# An antibody Fv against a PC4 C-terminal domain-containing protein

A tryptophan on a β-strand is the landmark of this site, which also takes in a neighbouring helix and an acidic tail. The target is a transcriptional coactivator p15 (PC4) C-terminal domain-containing protein from Eubacteriales, possibly a single domain of it.

Target sequence: MADFKNKAAKMGGQSFVVDIKCKQNHTWQGNVTWVEQKKTLPFRSALELLKLMDSAMEAMAPEEEKPEDWQ

Starting Fv: VH: QVQLLESGGGLVQPGGSLRLSCAASGFTISTKEISWVRQAPGKGLEWVSGIEGRLGLTYYADSVKGRFTISRDNSKNTLYLQMNSLRAEDTAVYYCARLLPYFSIDKTRPYWGQGTLVTVSS VL: QSVLTQPPSASGTPGQRVTISCSGSSSNIGSYDVSWYQQLPGTAPKLLIYKDDERPSGVPDRFSGSKSGTSASLAISGLQSEDEADYYCSAIDYSTDTHVFGGGTKLTVL

Backbone model:
Amino acid sequence: MADFKNKAAKMGGQSFVVDIKCKQNHTWQGNVTWVEQKKTLPFRSALELLKLMDSAMEAMAPEEEKPEDWQ
Amino acid sequence: QVQLLESGGGLVQPGGSLRLSCAASGFTISTKEISWVRQAPGKGLEWVSGIEGRLGLTYYADSVKGRFTISRDNSKNTLYLQMNSLRAEDTAVYYCARLLPYFSIDKTRPYWGQGTLVTVSS
Amino acid sequence: QSVLTQPPSASGTPGQRVTISCSGSSSNIGSYDVSWYQQLPGTAPKLLIYKDDERPSGVPDRFSGSKSGTSASLAISGLQSEDEADYYCSAIDYSTDTHVFGGGTKLTVL
């Protein structure tokens, strides 16, 4: 696959679909899908939803160098 | 390149205190979740505490709640673990680590320091 | 006692296939990605598998991961003497908002 998308260039935004399935004890619960990576995770509170989305932004943040696994 | 370097371990009596440090380089410490993970001699890995990057929320294993405090100094790019009321079962090598987040991508990698030994004995 | 359960030991002979199990619950393995680490004596853990079954660049393809329900498995085919090490599974656990590790498996190559 071509390395056509510089990860730094994609740091401007990521897309999420939030499916709020129920409110238990007046909390948001449901699933969040990270559109670009096609991955869905559950959340059980609004704070957890923010943590999940922030973890995707952390994963996309540029780093100075990649590690050398196994070398 | 990302590096994590722990220091501050040593010998301490039960009930005593130590502060561990983890100097980070190759990234800004406030942008990534960083954890302390310990390993008692001959035993497995146990996650101890963590601090979220941008949110700054702190988390603790039940075994250390109320005794340990995680913090960071962004001007020094350094993570700390203040350990109070130490017990013999806290004896371990303590690693500073960037563990895998909730969401990972193909190039997401964990990073571990070399560890620092804490011995709690009379 | 660890949240994730692994056999304390495993063994095989060179060339054989060995599997290491990791049993968890719906709050961890059932909901979030599993990772596997190799730890050689005196060193920090090293990533072998992430996102349940993916290898980081440079990890030999004889290492493979899988997950079914709340259980995960690491398989090592073509076993080599340098594979002798401790192996840990790991995941995030939403009931405690922490990372959890298995108790570790000591692999012996006979």
């Amino acid at each position: 696959m071509a390395d056509f998308k510089n990860k730094a260039a994609k740091m401007g935004g990521q897309s999420f679909v939030v499916d709020i399935k129920c409110k238990q004890n007046h909390t948001w619960q449901g699933n969040v899908t990270w559109v670009e990576q096609k991955k869905t995770l559950p959340f059980r509170s609004a704070l957890e939803l923010l943590k999940l989305m922030d973890s995707a932004m952390e994963a996309m943040a540029p780093e100075e160098e990649k590690p050398e696994d196994w070398q | 390149q990302v590096q994590l370097l722990e220091s501050g371990g040593g010998l301490v009596q039960p009930g005593g205190s130590l502060r561990l440090s983890c100097a980070a380089s190759g990234f800004t410490i406030s942008t990534k979740e960083i954890s302390w993970v310990r390993q008692a001699p001959g035993k497995g890995l146990e996650w101890v505490s963590g601090i979220e990057g941008r949110l700054g929320l702190t988390y603790y294993a039940d075994s250390v709640k109320g005794r340990f405090t995680i913090s960071r100094d962004n001007s020094k790019n350094t993570l700390y673990l203040q350990m109070n009321s130490l017990r013999a079962e806290d004896t371990a090598v303590y690693y500073c680590a960037r563990l895998l987040p909730y969401f990972s991508i193909d190039k997401t990698r964990p990073y571990w320091g070399q560890g620092t030994l804490v011995t709690v004995s009379s | 006692q660890s949240v994730l359960t692994q056999p304390p030991s495993a063994s095989g002979t060179p060339g054989q296939r060995v599997t290491i199990s990791c049993s968890g619950s719906s709050s961890n393995i059932g909901s979030y990605d599993v990772s596997w680490y190799q730890q050689l004596p005196g060193t920090a853990p090293k990533l072998l598998i992430y996102k349940d079954d993916e290898r980081p660049s440079g990890v030999p393809d004889r290492f493979s991961g899988s997950k079914s329900g709340t259980s995960a498995s690491l398989a090592i085919s073509g076993l080599q003497s340098e594979d002798e090490a401790d192996y840990y599974c790991s995941a995030i656990d939403y009931s405690t908002d922490t990372h959890v590790f298995g108790g570790g498996t000591k692999l012996t190559v006979l």

All structures are computed, and every binding outcome is a prediction from the modelled interface, not a measurement.

HC and LC mark the antibody's heavy and light chains, each numbered sequentially; residues without a prefix belong to the target. Each round is compared with the parent sequence, the best design up to that point.

## The loops facing the helix

Round 1 combines HC Pro101→Ala/LC Tyr32→Trp, and the computed binding is weaker. In the parent, HC Pro101 only grazes Ser55, while LC Tyr32 rests on Leu41 and hydrogen-bonds to Glu48. The variant has no reliable pose, and neither substitution can be blamed individually.

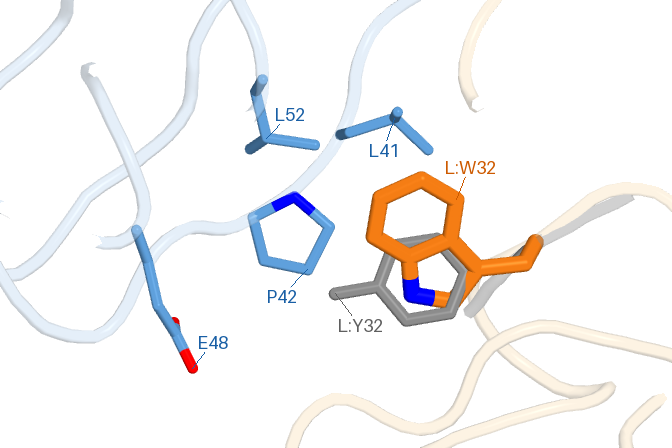
LC Tyr32→Trp near Leu41, Pro42, Glu48 and Leu52, with the old side chain gray, the new one orange and target residues blue. The close-ups each come from a single predicted structure, whose polar contacts are dashed; a bond that most other predictions lack is treated as absent in the text.

Round 2 makes HC Glu33→Ser, with a favorable predicted effect on binding. This CDR-H1 position keeps its backbone hydrogen bond to Glu58 and gains another hydrogen bond to that residue. A small hydroxyl probably suits an acidic neighbour better than a carboxylate does. The gain comes even though HC Tyr102 loses its hydrogen bond to Lys51. The variant becomes the parent sequence.

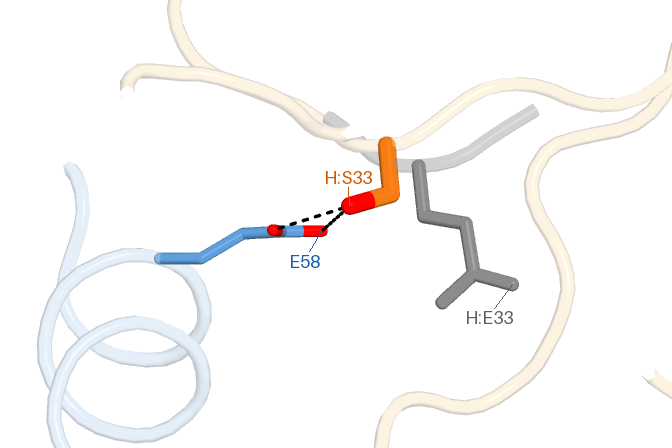
HC Glu33→Ser beside Glu58.

In round 3, HC Tyr59→Arg is predicted to bind about as well as the parent. A hydrogen bond from CDR-H2 to Lys51 gives way to a positive charge near that lysine. The exchange looks unfavorable, and the contacts do not explain why it is tolerated. The parent is retained.

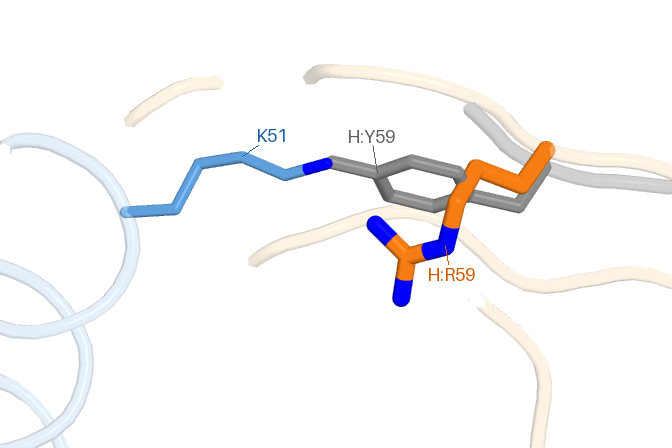
HC Tyr59→Arg beside Lys51, with the old binder laid onto the new pose.

Round 4 tests HC Pro110→Ile, and modelled binding moves downward. Neither side chain touches the target steadily, but HC Phe103 loses Val32 and HC Ile105 loses Met60. Proline restricts the backbone, so it may help position the tip of CDR-H3 from a distance. It stays.

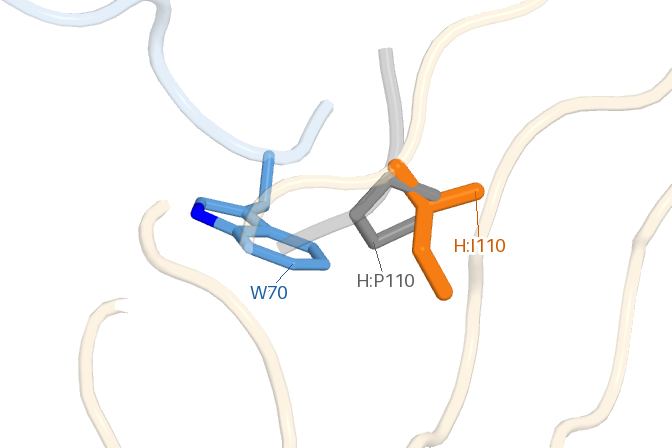
HC Pro110→Ile, with Trp70 drawn.

## The acidic tail and the strand face

For round 5, HC Gly26→His, the prediction is essentially no effect on binding. Glycine only brushes Glu63; histidine lies against Pro67 and makes a backbone-to-backbone hydrogen bond with Glu64. Meanwhile HC Tyr111 loses Lys66, and LC Lys46 and LC Leu48 lose Trp70. Tail contacts seem merely to be traded, and the parent stands.

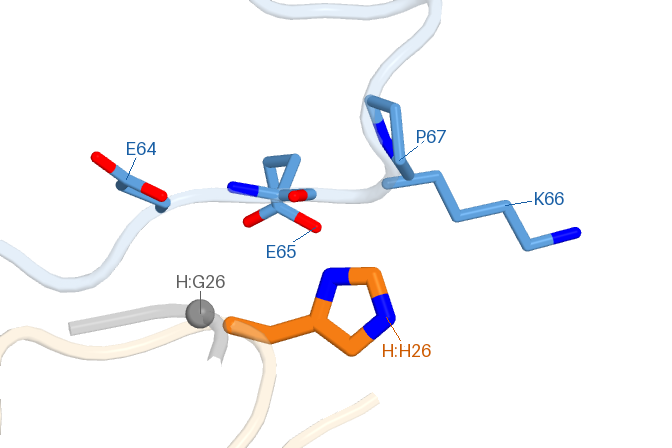
HC Gly26→His alongside Glu64, Glu65, Lys66 and Pro67.

Round 6 pairs HC Phe103→Ile/HC Ser104→Glu, leaving computed binding about unaltered. Phenylalanine sits among Val32, Trp34, Lys39, Leu41, Leu52 and Ala56, a largely hydrophobic pocket between strands and helix. Isoleucine keeps much of this packing and the backbone hydrogen bond to Ser55, but misses Val32 and Ala56. Glutamate gives up serine's backbone hydrogen bond to Lys39. The pose shifts, and new contacts with Lys51 and Ser55 may compensate. Neither substitution is kept.

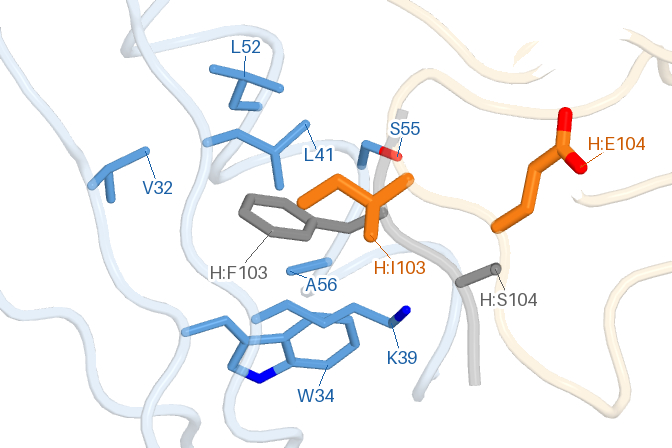
HC Phe103→Ile/HC Ser104→Glu among Val32, Trp34, Lys39, Leu41, Leu52, Ser55 and Ala56.

Round 7 introduces LC Lys51→Glu, whose predicted effect is null. In CDR-L2, a like-charge approach to Lys39 becomes a salt bridge, while some packing on Lys66 and Trp70 disappears. Surface salt bridges often yield little because both partners must shed water, which may apply here. The parent is unchanged.

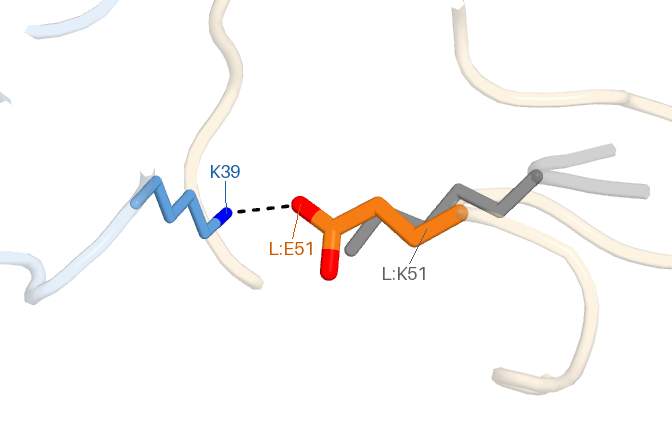
LC Lys51→Glu beside Lys39.

In round 8, LC Tyr32→Lys is predicted to bind far worse than the parent, which is retained. No dependable pose emerges. Although lysine could in principle pair with Glu48, tyrosine offers both a ring for Leu41 and a hydroxyl for Glu48. That combination may be what matters, consistent with the tryptophan-containing variant of round 1.

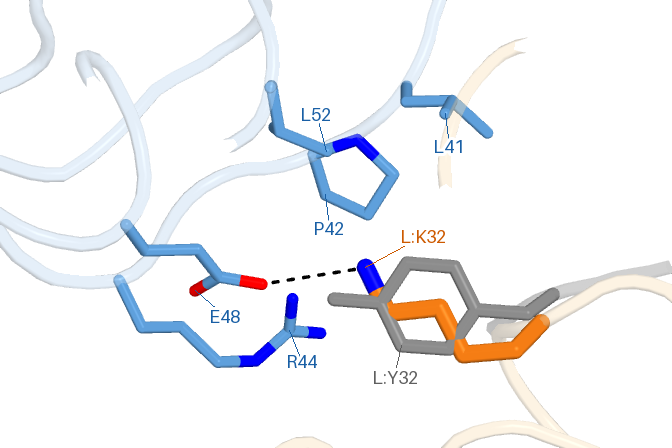
LC Tyr32→Lys near Leu41, Pro42, Arg44, Glu48 and Leu52.

## Along the helix

Round 9 makes HC Thr31→Leu/HC Lys32→Phe, and modelled binding moves upward. Threonine had only slight contact with Glu58 and Glu63, and lysine hydrogen-bonded to the Glu58 backbone. Now both new side chains lie against Ala61, and phenylalanine also covers Glu58. The end of the helix appears to welcome nonpolar packing despite its acidic surroundings. The credit cannot be divided, and both substitutions enter the parent sequence.

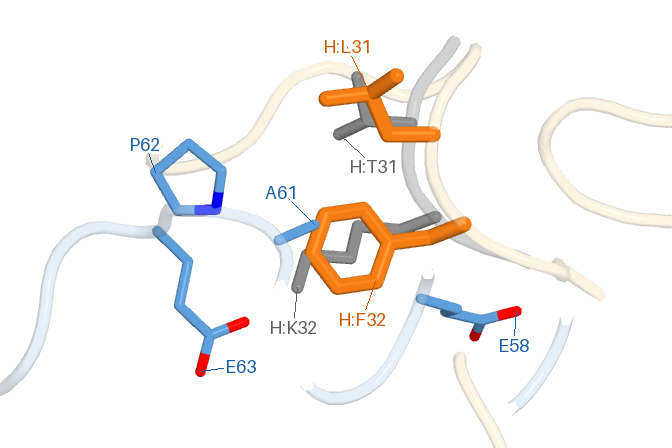
HC Thr31→Leu/HC Lys32→Phe near Glu58, Ala61, Pro62 and Glu63.

For round 10, HC Pro101→Ile, the prediction is enhanced binding. Where proline skims Ser55 and Glu58, isoleucine packs against both and reaches Ala59, probably filling spare room along the helix. HC Phe32 also gains contact with Glu63, and HC Lys107 hydrogen-bonds to the Ala61 backbone. This variant is the new parent.

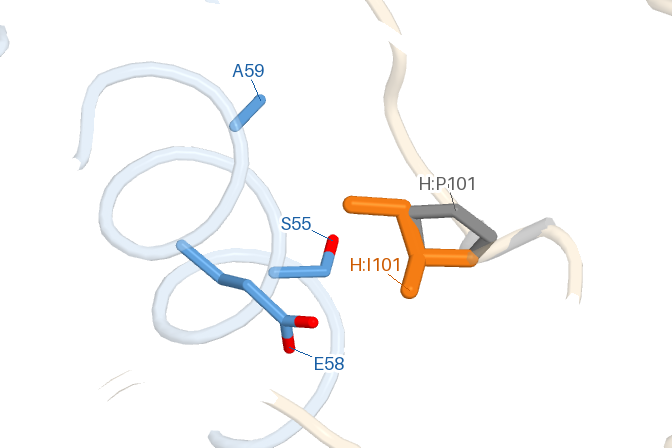
HC Pro101→Ile beside Ser55, Glu58 and Ala59.

Round 11 tests HC Tyr102→Ile, and computed binding is weaker. Tyrosine spans Lys51, Leu52 and Ser55 and, in this parent, again hydrogen-bonds to Lys51. Isoleucine touches only Leu52. Reduced coverage of the helix is a plausible cost, at least with the neighbouring residues unchanged. Tyrosine stays.

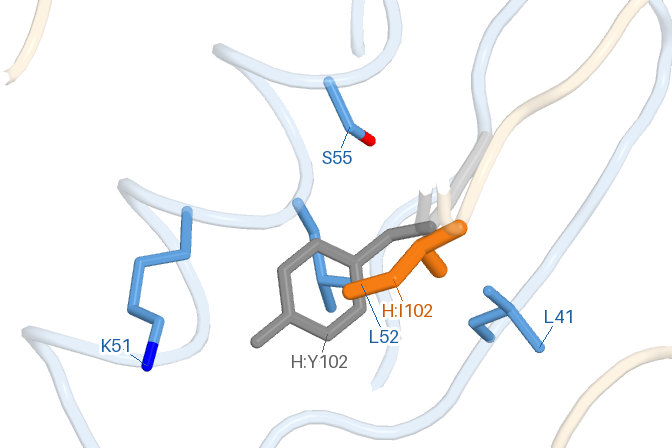
HC Tyr102→Ile near Leu41, Lys51, Leu52 and Ser55.

Round 12 combines HC Leu55→Gln/LC Tyr94→Asp, with a strongly unfavorable predicted effect. In the parent, HC Leu55 rests on Leu50, Lys51 and Asp54, and LC Tyr94 on Arg44. Both packing surfaces become more polar, which may explain the result, but the variant has no trustworthy pose and either substitution could be responsible. Both are discarded.

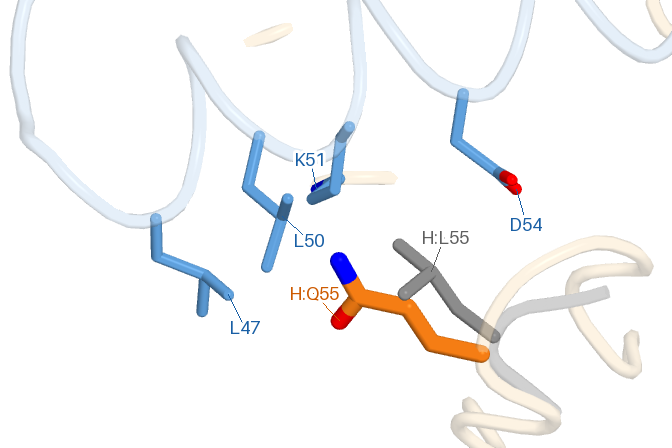
HC Leu55→Gln near Leu47, Leu50, Lys51 and Asp54, with the variant laid onto the parent's pose.

In round 13, HC Thr108→Trp is predicted to bind worse than the parent. Threonine scarcely reaches Ala59, whereas tryptophan packs on Glu58 and Ala59, and new contacts form with Glu68. However, the hydrogen bonds from HC Tyr102 to Lys51 and from HC Lys107 to Ala61 are lost. The bulky ring may unsettle its own loop, and it is not kept.

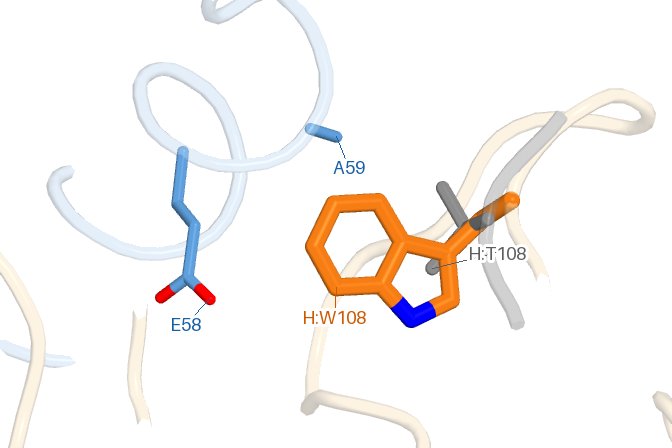
HC Thr108→Trp beside Glu58 and Ala59.

## The base and tip of CDR-H3

Round 14 makes HC Arg98→Asn, and modelled binding falls sharply. Arginine, at the base of the loop, forms a salt bridge with Glu63; the short, neutral asparagine makes no lasting target contact. Other CDR-H3 contacts with Val32, Lys51 and Ala61 also vanish, suggesting that arginine both pairs with the tail and supports the loop. It remains in the parent.

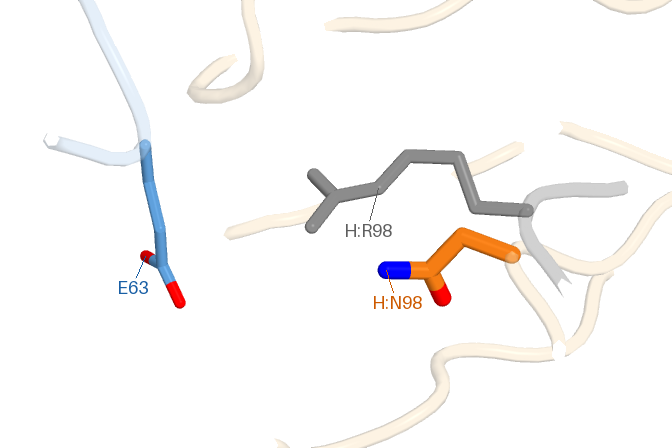
HC Arg98→Asn, with Glu63 drawn.

For round 15, HC Tyr102→Ile/HC Phe103→Met, the prediction is little change in binding. Isoleucine again packs only on Leu52, but now adds a backbone hydrogen bond to Ser55. Methionine keeps Trp34, Leu41, Leu52 and Ala56, loses Val32 and Lys39, and packs on Ser55. Since the isoleucine alone was unfavorable in round 11, methionine appears to offset it, perhaps through its flexibility. The parent stands.

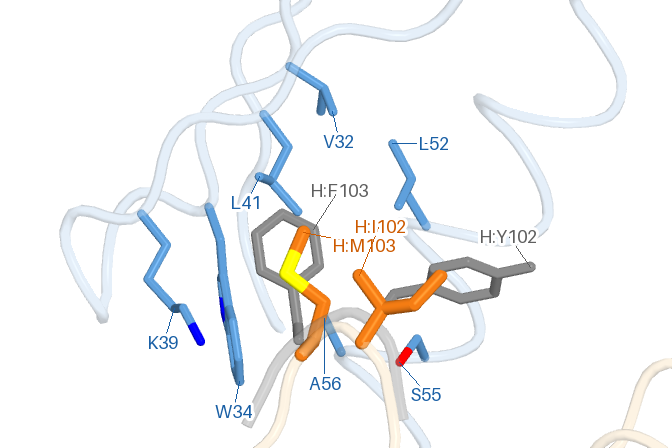
HC Tyr102→Ile/HC Phe103→Met among Val32, Trp34, Lys39, Leu41, Leu52, Ser55 and Ala56.

Round 16 introduces HC Ile105→Gln, and computed binding is weaker. Isoleucine fits against Trp34, Gln37, Ala59 and Met60, while glutamine finds no stable contact. Neighbours make new contacts, including a salt bridge from HC Asp106 to Lys39, but these apparently cannot replace the hydrophobic packing. Isoleucine stays.

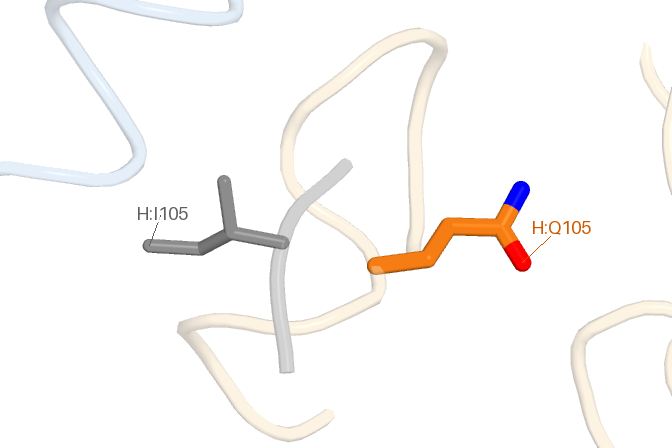
HC Ile105→Gln, with the old binder laid onto the new pose and no target residue close enough to draw.

Round 17 pairs HC Ile101→Pro/HC Ile105→Thr, with an unfavorable predicted effect. Proline returns to skimming the helix, and threonine keeps Trp34 and Gln37 but loses Ala59 and Met60. Because this reverses the gain of round 10, threonine's own effect is uncertain. Neither substitution is adopted.

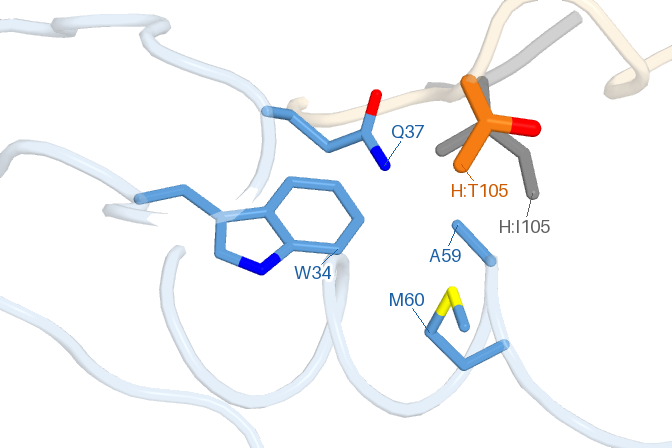
HC Ile105→Thr near Trp34, Gln37, Ala59 and Met60.

In round 18, HC Tyr102→Trp is predicted to bind worse than the parent, which is retained. The larger ring keeps Leu52 and Ser55 but neither packs on Lys51 nor hydrogen-bonds to it. Tyrosine's reach toward that lysine seems useful, although round 15 shows that its loss can be offset.

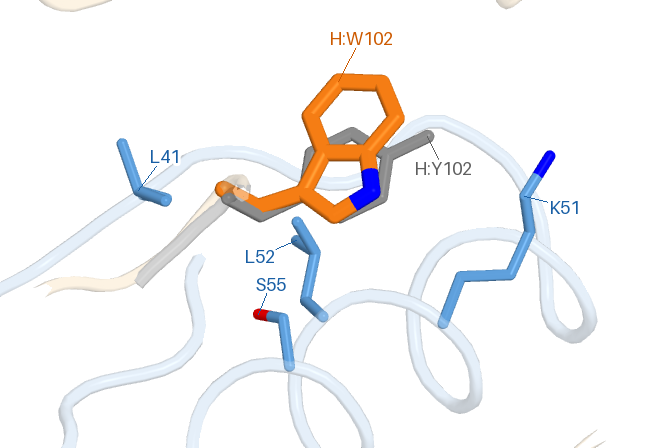
HC Tyr102→Trp near Leu41, Lys51, Leu52 and Ser55.

## The whole interface

The best design is that of round 10, carrying HC Thr31→Leu/HC Lys32→Phe/HC Glu33→Ser/HC Pro101→Ile. It is predicted to bind far better than the starting Fv, with moderate confidence in the modelled interface.

Final Fv: VH: QVQLLESGGGLVQPGGSLRLSCAASGFTISLFSISWVRQAPGKGLEWVSGIEGRLGLTYYADSVKGRFTISRDNSKNTLYLQMNSLRAEDTAVYYCARLLIYFSIDKTRPYWGQGTLVTVSS VL: QSVLTQPPSASGTPGQRVTISCSGSSSNIGSYDVSWYQQLPGTAPKLLIYKDDERPSGVPDRFSGSKSGTSASLAISGLQSEDEADYYCSAIDYSTDTHVFGGGTKLTVL

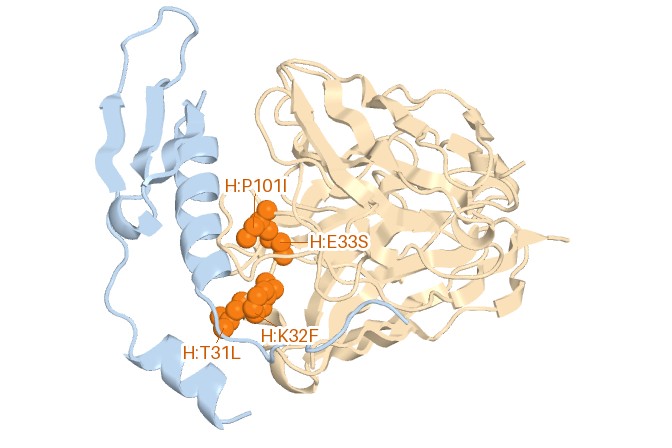
The final complex, with the target pale blue, the binder pale orange and side chains that differ from the start as orange spheres.

The predictions favor a hydrophobic CDR-H3 lying between the strands and the helix: isoleucine at HC 101 along Ser55, Glu58 and Ala59, a sizeable nonpolar residue at HC 103 against Trp34, Leu41 and Leu52, and isoleucine at HC 105 reaching Met60. Phenylalanine serves at HC 103, while isoleucine and methionine are tolerated in the pairs tested. At the helix end, the models favor leucine and phenylalanine together at HC 31 and 32, with serine at HC 33 bonding to Glu58.

They also favor keeping HC Arg98 paired with Glu63, HC Tyr102 against Lys51, LC Tyr32 across Leu41 and Glu48, and proline at HC 110. They argue against an acid at HC 33, lysine at LC 32, glutamine at HC 105, tryptophan at HC 102 or 108, and making HC Leu55 and LC Tyr94 more polar together. Extra contacts with the tail or a new salt bridge to Lys39 bring no predicted gain in these variants; close, nonpolar packing along the helix is the better-supported route.